Biochemist: The site on our target, a core-binding (CB) domain-containing protein, mixes greasy and aromatic side chains with charged ones. How does a 72-residue minibinder cover the former while accommodating the latter?

The target is: MSLNSEWQNFLHEGLDEKTIFTYIQGLEEIISNLKPRTMTEKRRMSLAKQHVREVKRYARRMQNEMSLLEEKLNILEESRGKE

The starting binder, our first template, is: MSKSEPEQSRIVLYLARKILEAVLAAPKEERKKIVDDANKEVEEMLKDGFSENVKDLFRTIIKILKLLVKLM

The two are predicted to dock like this:
Amino acid sequence: MSLNSEWQNFLHEGLDEKTIFTYIQGLEEIISNLKPRTMTEKRRMSLAKQHVREVKRYARRMQNEMSLLEEKLNILEESRGKE
Amino acid sequence: MSKSEPEQSRIVLYLARKILEAVLAAPKEERKKIVDDANKEVEEMLKDGFSENVKDLFRTIIKILKLLVKLM
């Protein structure tokens, strides 16, 4: 697997934020379908769920920051157009 | 203009998707190696110019993938 090639593909394709949240949903679906049997597996599942919640929280914060920046840019564009 | 933290996080989450896709497509015996190799490659890609928060995001994603490989 060449992640540098994937990085270059990302820079050219310009994926939106909705596509990014699809990955978090995919992780949640994988975890929801797992059937841990041993105590060790149950602990690993609990840790995985905790880490997914951390990633989801961060991603929501980044989405909110991007939305605020976009709103600010729209306001500035409207102000420049009146000058 | 340098990339903002939200833009940096989009790159990392995109790469995380590609790592997950590769893991799911591989035999169980290869999955840990795929995660370990991807971790090394992405850490090198992130070492310059990325915020520590974004690096921590990626490290958390790797923790998730390592746990899932053991559970799947």

Structural biologist: We can compare each replacement in the binder with the template, meaning the best design so far. Every structure and every change in binding here is predicted, not measured.

Biochemist: Say the first round changes Glu41 to Val, in helix 2. Gain, loss, or no real change in binding?

Structural biologist: A predicted loss. The binder's Glu41 hydrogen-bonds to the backbone of target Leu3 and Asn4. Valine still touches Leu3 but cannot make those bonds, which probably outweighs a new salt bridge between binder Lys18 and target Glu6.

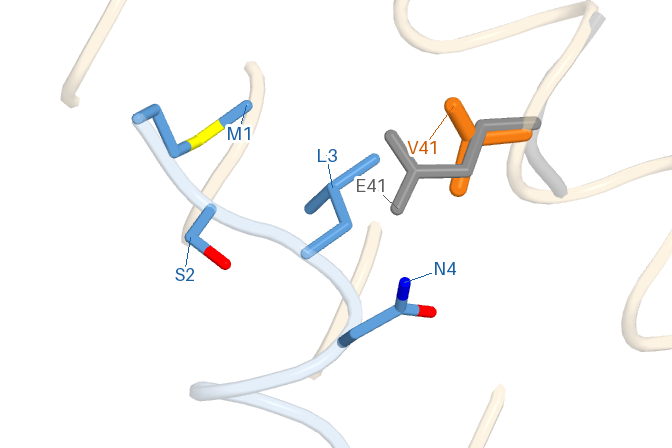
Glu41 to Val beside target Leu3 and Asn4, with the old side chain gray, the new one orange and target residues blue. In every panel, a dashed line is a polar contact in that particular model; the discussion ignores those that don't recur across predictions.

Biochemist: Does Met45 to Asp, also in helix 2, improve recognition of the target?

Structural biologist: No, predicted recognition worsens. Methionine rests against target Leu3 and Trp7, whereas aspartate only grazes Trp7. Binder Ile19 also loses Leu3, and binder Glu41 loses its backbone hydrogen bonds. A short, charged side chain seems ill suited to this hydrophobic patch.

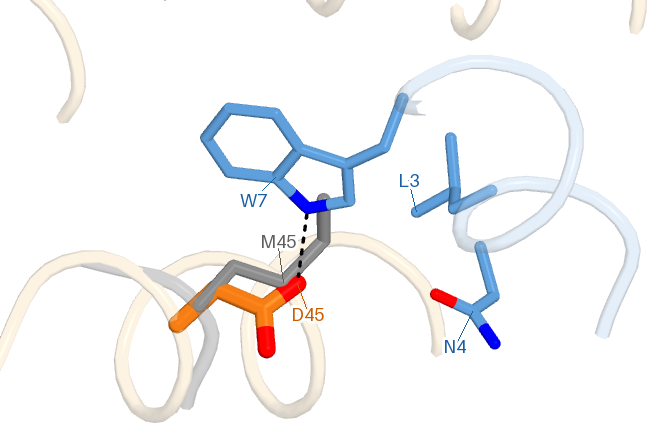
Met45 to Asp, with target Leu3, Asn4 and Trp7.

Biochemist: Is Leu71 to Tyr, in helix 3, predicted to strengthen or weaken binding?

Structural biologist: To weaken it greatly. Leucine sits among the target's Leu34, Glu41, Arg44 and Met45. Tyrosine keeps those neighbors and even hydrogen-bonds to the backbone of target Glu41, so the contacts don't explain the drop. Perhaps a flat ring fits less well than a branched aliphatic chain.

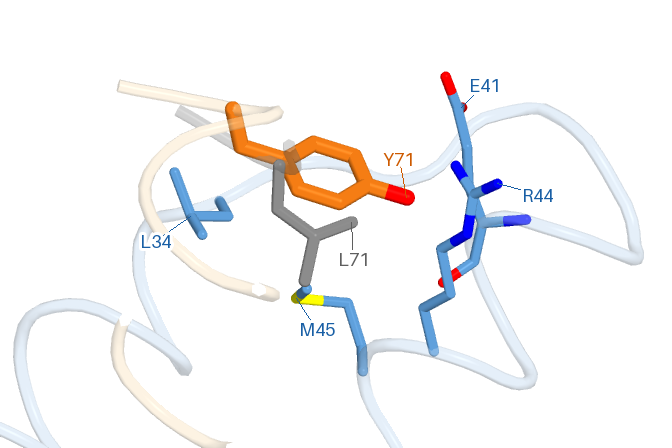
Leu71 to Tyr among target Leu34, Glu41, Arg44 and Met45.

Biochemist: With Leu20 to Phe, in helix 1, would the binder lose grip?

Structural biologist: Yes, its modelled grip loosens sharply. Leucine meets target Leu27 and Ile30. Phenylalanine retains only Ile30, and binder Leu24 loses its own contact with that residue. Both side chains are hydrophobic, so shape is the likely problem.

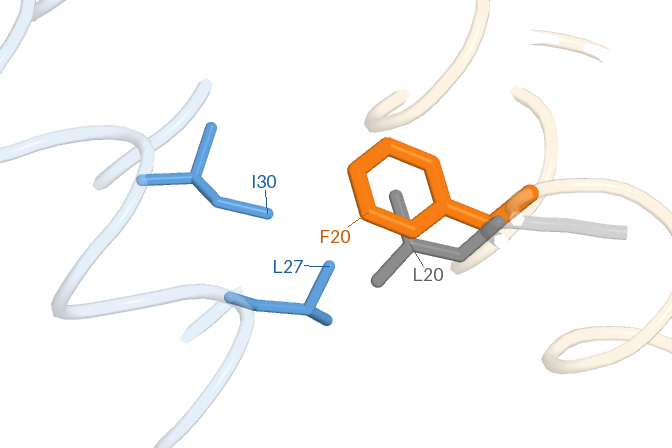
Leu20 to Phe beside target Leu27 and Ile30.

Biochemist: Is Leu71 to His worth pursuing for binding?

Structural biologist: No, it is predicted to bind far worse. Histidine keeps the target's Leu34, Glu41 and Met45 but gives up Arg44, while binder Leu24 parts from target Ile30. Like tyrosine, it puts a polar ring where an aliphatic chain appears to fit better.

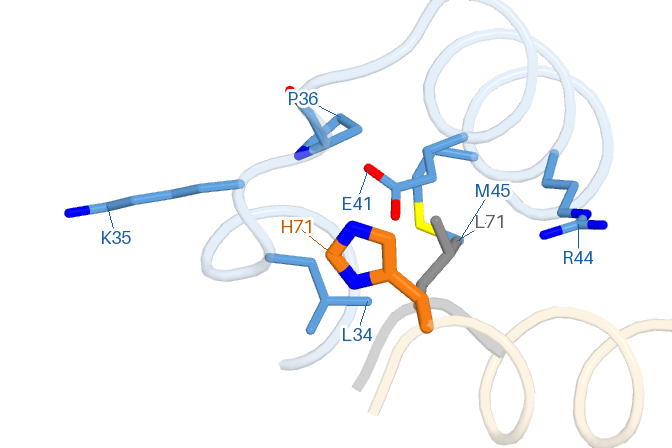
Leu71 to His, with target Leu34, Glu41, Arg44 and Met45.

Biochemist: Suppose we put Ile11 to Val into helix 1. Gain, loss, or no real change?

Structural biologist: No real change in computed binding. Valine reaches target Trp7 and Phe10 just as isoleucine does, so the extra carbon seems dispensable. The template keeps isoleucine.

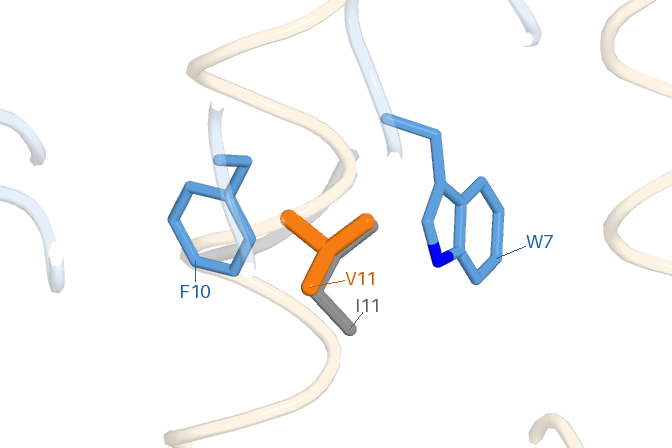
Ile11 to Val against target Trp7 and Phe10.

Biochemist: Does Met45 to Val confer better recognition?

Structural biologist: No, recognition is predicted to worsen. Valine holds target Trp7 but not Leu3. Binder Ile19 loses target Leu3, binder Glu41 its bond to target Asn4, and binder Leu68 its contact with target Ile30, although binder Met72 gains target Leu34. Taken with aspartate, this suggests that methionine's reach matters, and hydrophobicity alone is not enough.

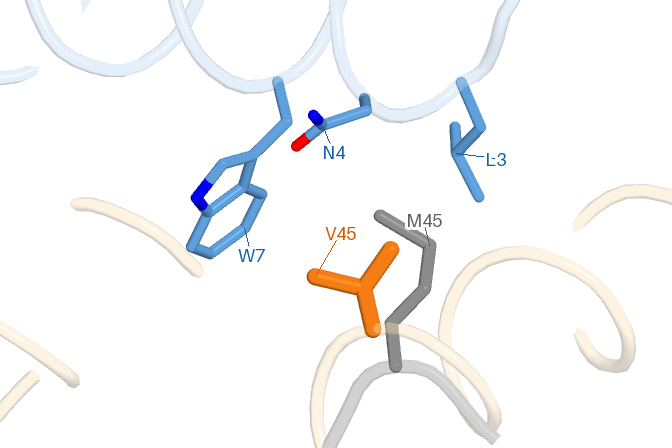
Met45 to Val near target Leu3, Asn4 and Trp7.

Biochemist: Should Asn53 to Trp, in helix 3, strengthen or weaken binding?

Structural biologist: The prediction is weaker binding. Asparagine lies against target Tyr58, and tryptophan adds Arg61. However, binder Glu5 loses its hydrogen bond to Tyr58 and its contact with target Met62, ending up near the like charge of target Glu65. Binder Ser9 loses Tyr58 too. The bulkier residue may unsettle its neighbors.

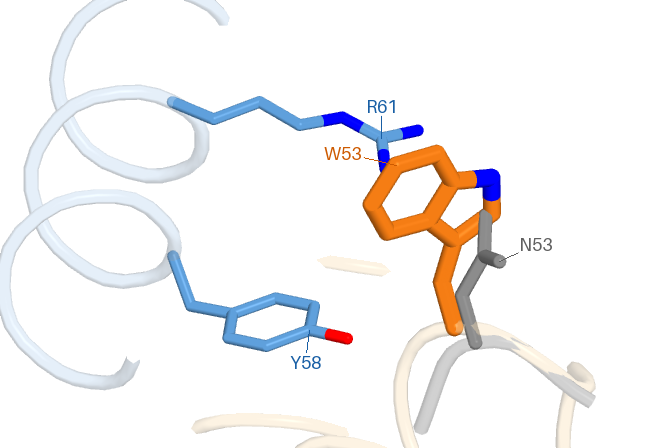
Asn53 to Trp beside target Tyr58 and Arg61.

Biochemist: Would Leu46 to Ile, in helix 2, loosen the grip?

Structural biologist: No, the expected grip stays about the same. Leucine has no consistent contact with the target here, and its isomer merely brushes target Trp7. The starting design remains the template.

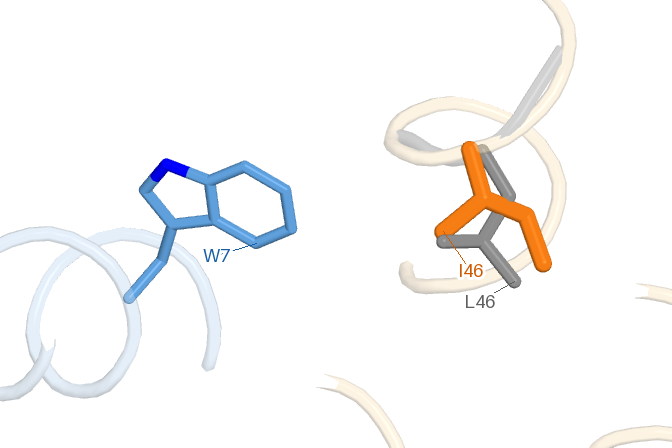
Leu46 to Ile near target Trp7.

Biochemist: Is Ile11 to Met worth pursuing?

Structural biologist: Not for binding, which is essentially unchanged in the prediction. Methionine covers the same target Trp7 and Phe10. Binder Glu7 gains contact with target Met66, and binder Arg10 forms a salt bridge with target Glu17, without evident benefit.

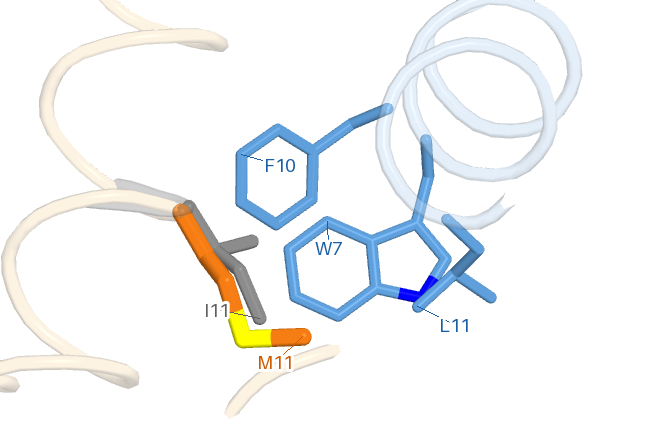
Ile11 to Met, with target Trp7, Phe10 and Leu11.

Biochemist: Say this round brings Leu13 to Phe, in helix 1. Gain, loss, or no real change?

Structural biologist: A predicted gain. Leucine touches only target Ile20, while phenylalanine also reaches Tyr23, Ile24, Val55 and Ala59. The ring probably fills a hydrophobic hollow between target helices that leucine leaves partly empty. This variant becomes the template.

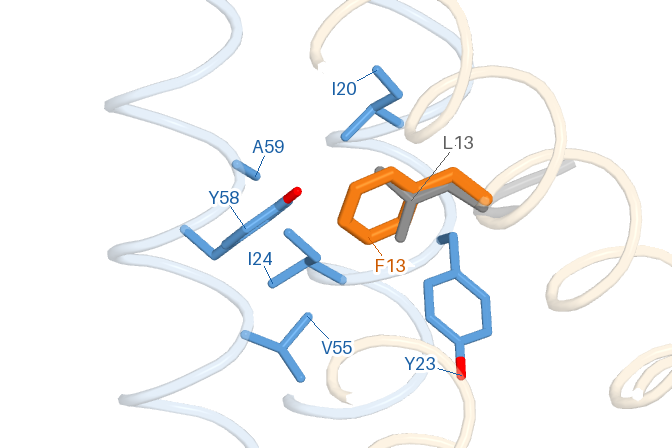
Leu13 to Phe among target Ile20, Tyr23, Ile24, Val55 and Ala59.

Biochemist: On that template, does Lys3 to Pro improve recognition?

Structural biologist: No, predicted recognition is about the same. The position lies in a loop near the binder's N-terminus, where neither residue steadily engages the target. Binder Ile61 loses contact with target Tyr23, apparently at little cost.

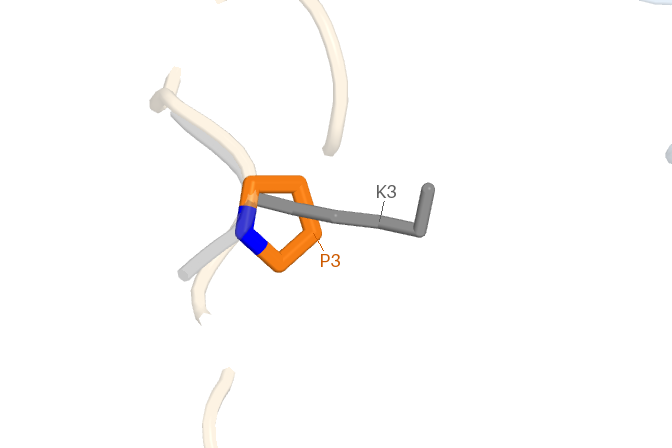
Lys3 to Pro, with no target residue close enough to draw.

Biochemist: Is Asn53 to Leu expected to strengthen or weaken binding?

Structural biologist: It is expected to weaken it. In this template asparagine only skims target Tyr58, and leucine skims Tyr58 and Arg61. As with tryptophan, binder Glu5 comes close to target Glu65, so a larger hydrophobic residue here may encourage repulsion nearby. Asparagine stays.

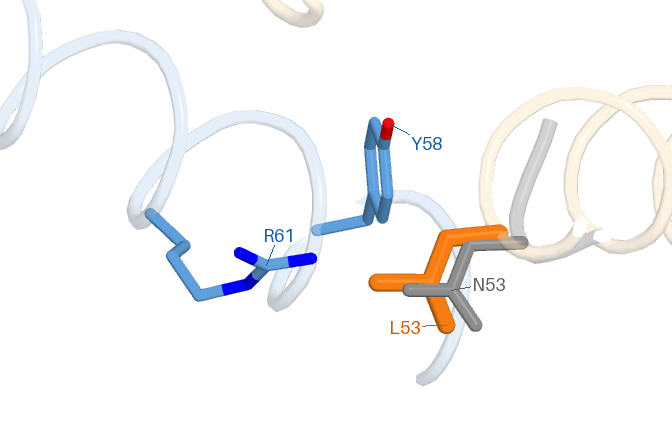
Asn53 to Leu near target Tyr58 and Arg61.

Biochemist: If we made Leu65 to Tyr, in helix 3, would the binder lose grip?

Structural biologist: No, its predicted grip tightens. Leucine makes no lasting target contact, whereas tyrosine hydrogen-bonds to target Tyr23. Elsewhere, binder Tyr14 gains contact with target Asn9 and a hydrogen bond to target Glu13, while binder Arg10 loses target Leu15 and Ile20, and binder Ala16 loses Tyr23. Tyrosine's length and hydroxyl plausibly explain the gain, though those shifts may contribute. Tyr65 joins Phe13 in the template.

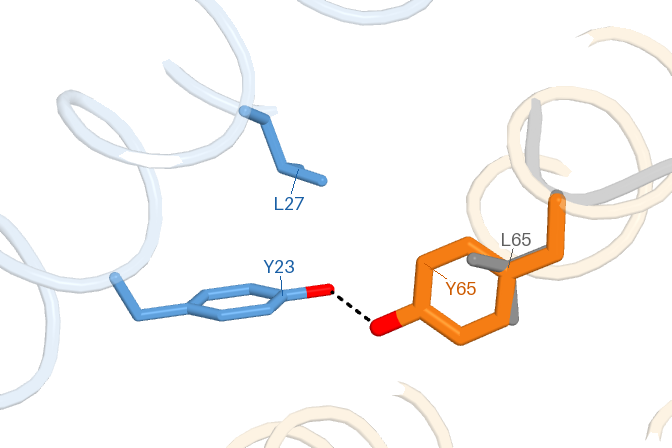
Leu65 to Tyr beside target Tyr23 and Leu27.

Biochemist: Is Arg17 to Met, in helix 1, worth taking further?

Structural biologist: Not for binding, which is computed to stay level. Arginine lies along target Thr19 and Tyr23, and methionine along Leu15 and Tyr23, so the charge seems unnecessary. Binder Arg10 trades target Phe10 for Gly14 and Leu15, with a backbone-to-backbone hydrogen bond to the latter. Binder Ile11 and Tyr14 lose target Phe10 and Asn9, respectively.

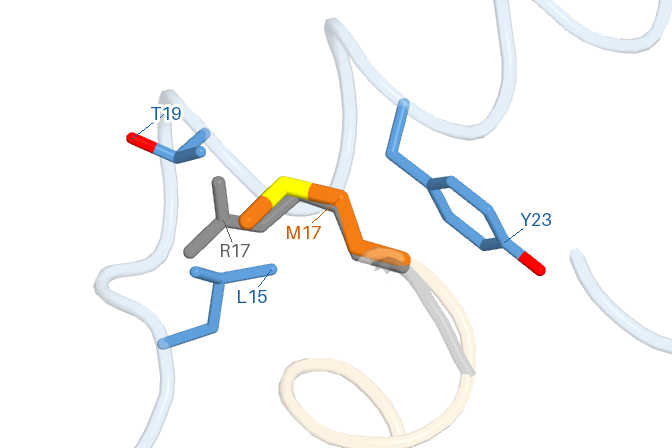
Arg17 to Met, with target Leu15, Thr19 and Tyr23.

Biochemist: Suppose the replacement is Ile11 to Phe. Gain, loss, or no real change?

Structural biologist: No real change is predicted. The ring adds target Leu3 and Glu6 to Trp7 and Phe10. Binder Met1 gains target Trp7, binder Arg17 gains target Leu15, and binder Lys18 forms a salt bridge with Glu6. But binder Tyr14 loses target Glu6, Leu15 and its bond to Glu13, so the changes may cancel.

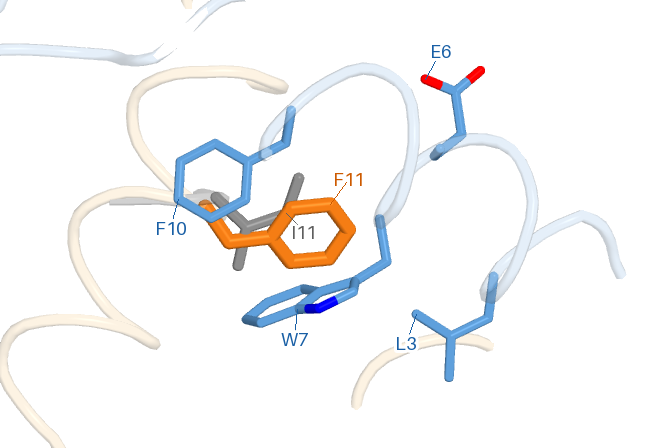
Ile11 to Phe among target Leu3, Glu6, Trp7 and Phe10.

Biochemist: Does Ala22 to Val, in helix 1, improve recognition?

Structural biologist: No, modelled recognition is essentially unaffected. Alanine touches target Met1, while valine finds no steady partner, suggesting that this contact matters little. Binder Arg17 gains target Leu15, binder Ile11 loses target Phe10, and binder Tyr14 loses target Asn9 and Glu13.

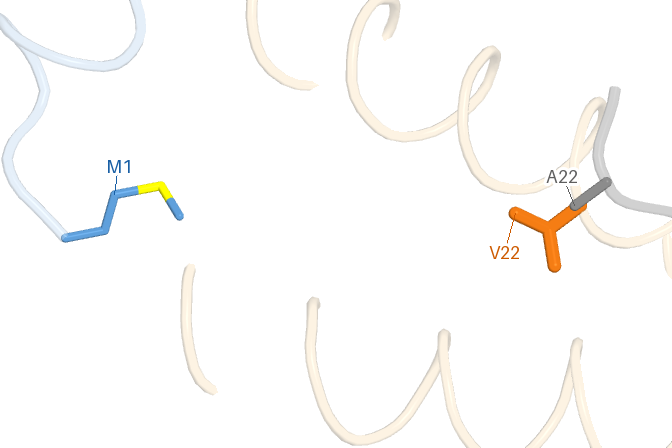
Ala22 to Val near target Met1.

Biochemist: Which design comes out best overall?

Structural biologist: The one carrying just Leu13 to Phe and Leu65 to Tyr. It is predicted to bind far better than the start, and its interface is modelled with confidence.

Its sequence is: MSKSEPEQSRIVFYLARKILEAVLAAPKEERKKIVDDANKEVEEMLKDGFSENVKDLFRTIIKIYKLLVKLM

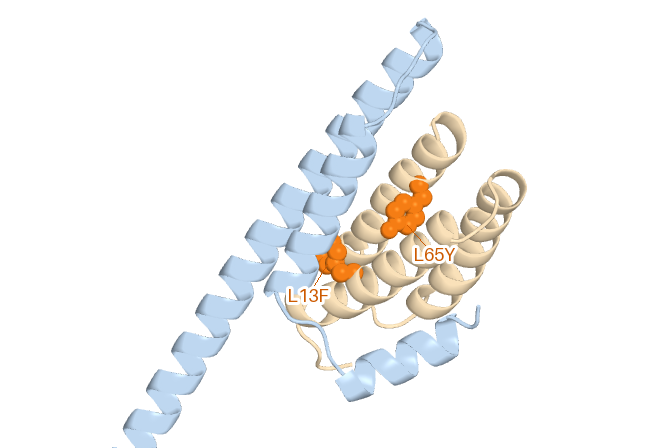
The whole final complex, with the target pale blue, the binder pale orange, and binder Phe13 and Tyr65 as orange spheres.

Biochemist: So what does this target want from a binder?

Structural biologist: The predictions favor phenylalanine at binder position 13, spanning target Ile20, Tyr23, Val55 and Ala59, and tyrosine at 65, hydrogen-bonding to Tyr23. They favor keeping leucine at 20 and 71, against the target's stretch from Leu27 to Leu34. Near the target's N-terminus, they prefer a long hydrophobic methionine at binder position 45 and a glutamate at 41 that can bond to the target backbone.

Binder position 11 accepts hydrophobic residues of several sizes, and the replacements at 3, 17, 22 and 46 make little predicted difference. What the predictions disfavor is rings at 20 or 71, short side chains at 45, loss of hydrogen bonding at 41, and larger hydrophobic residues in place of the small, polar Asn53.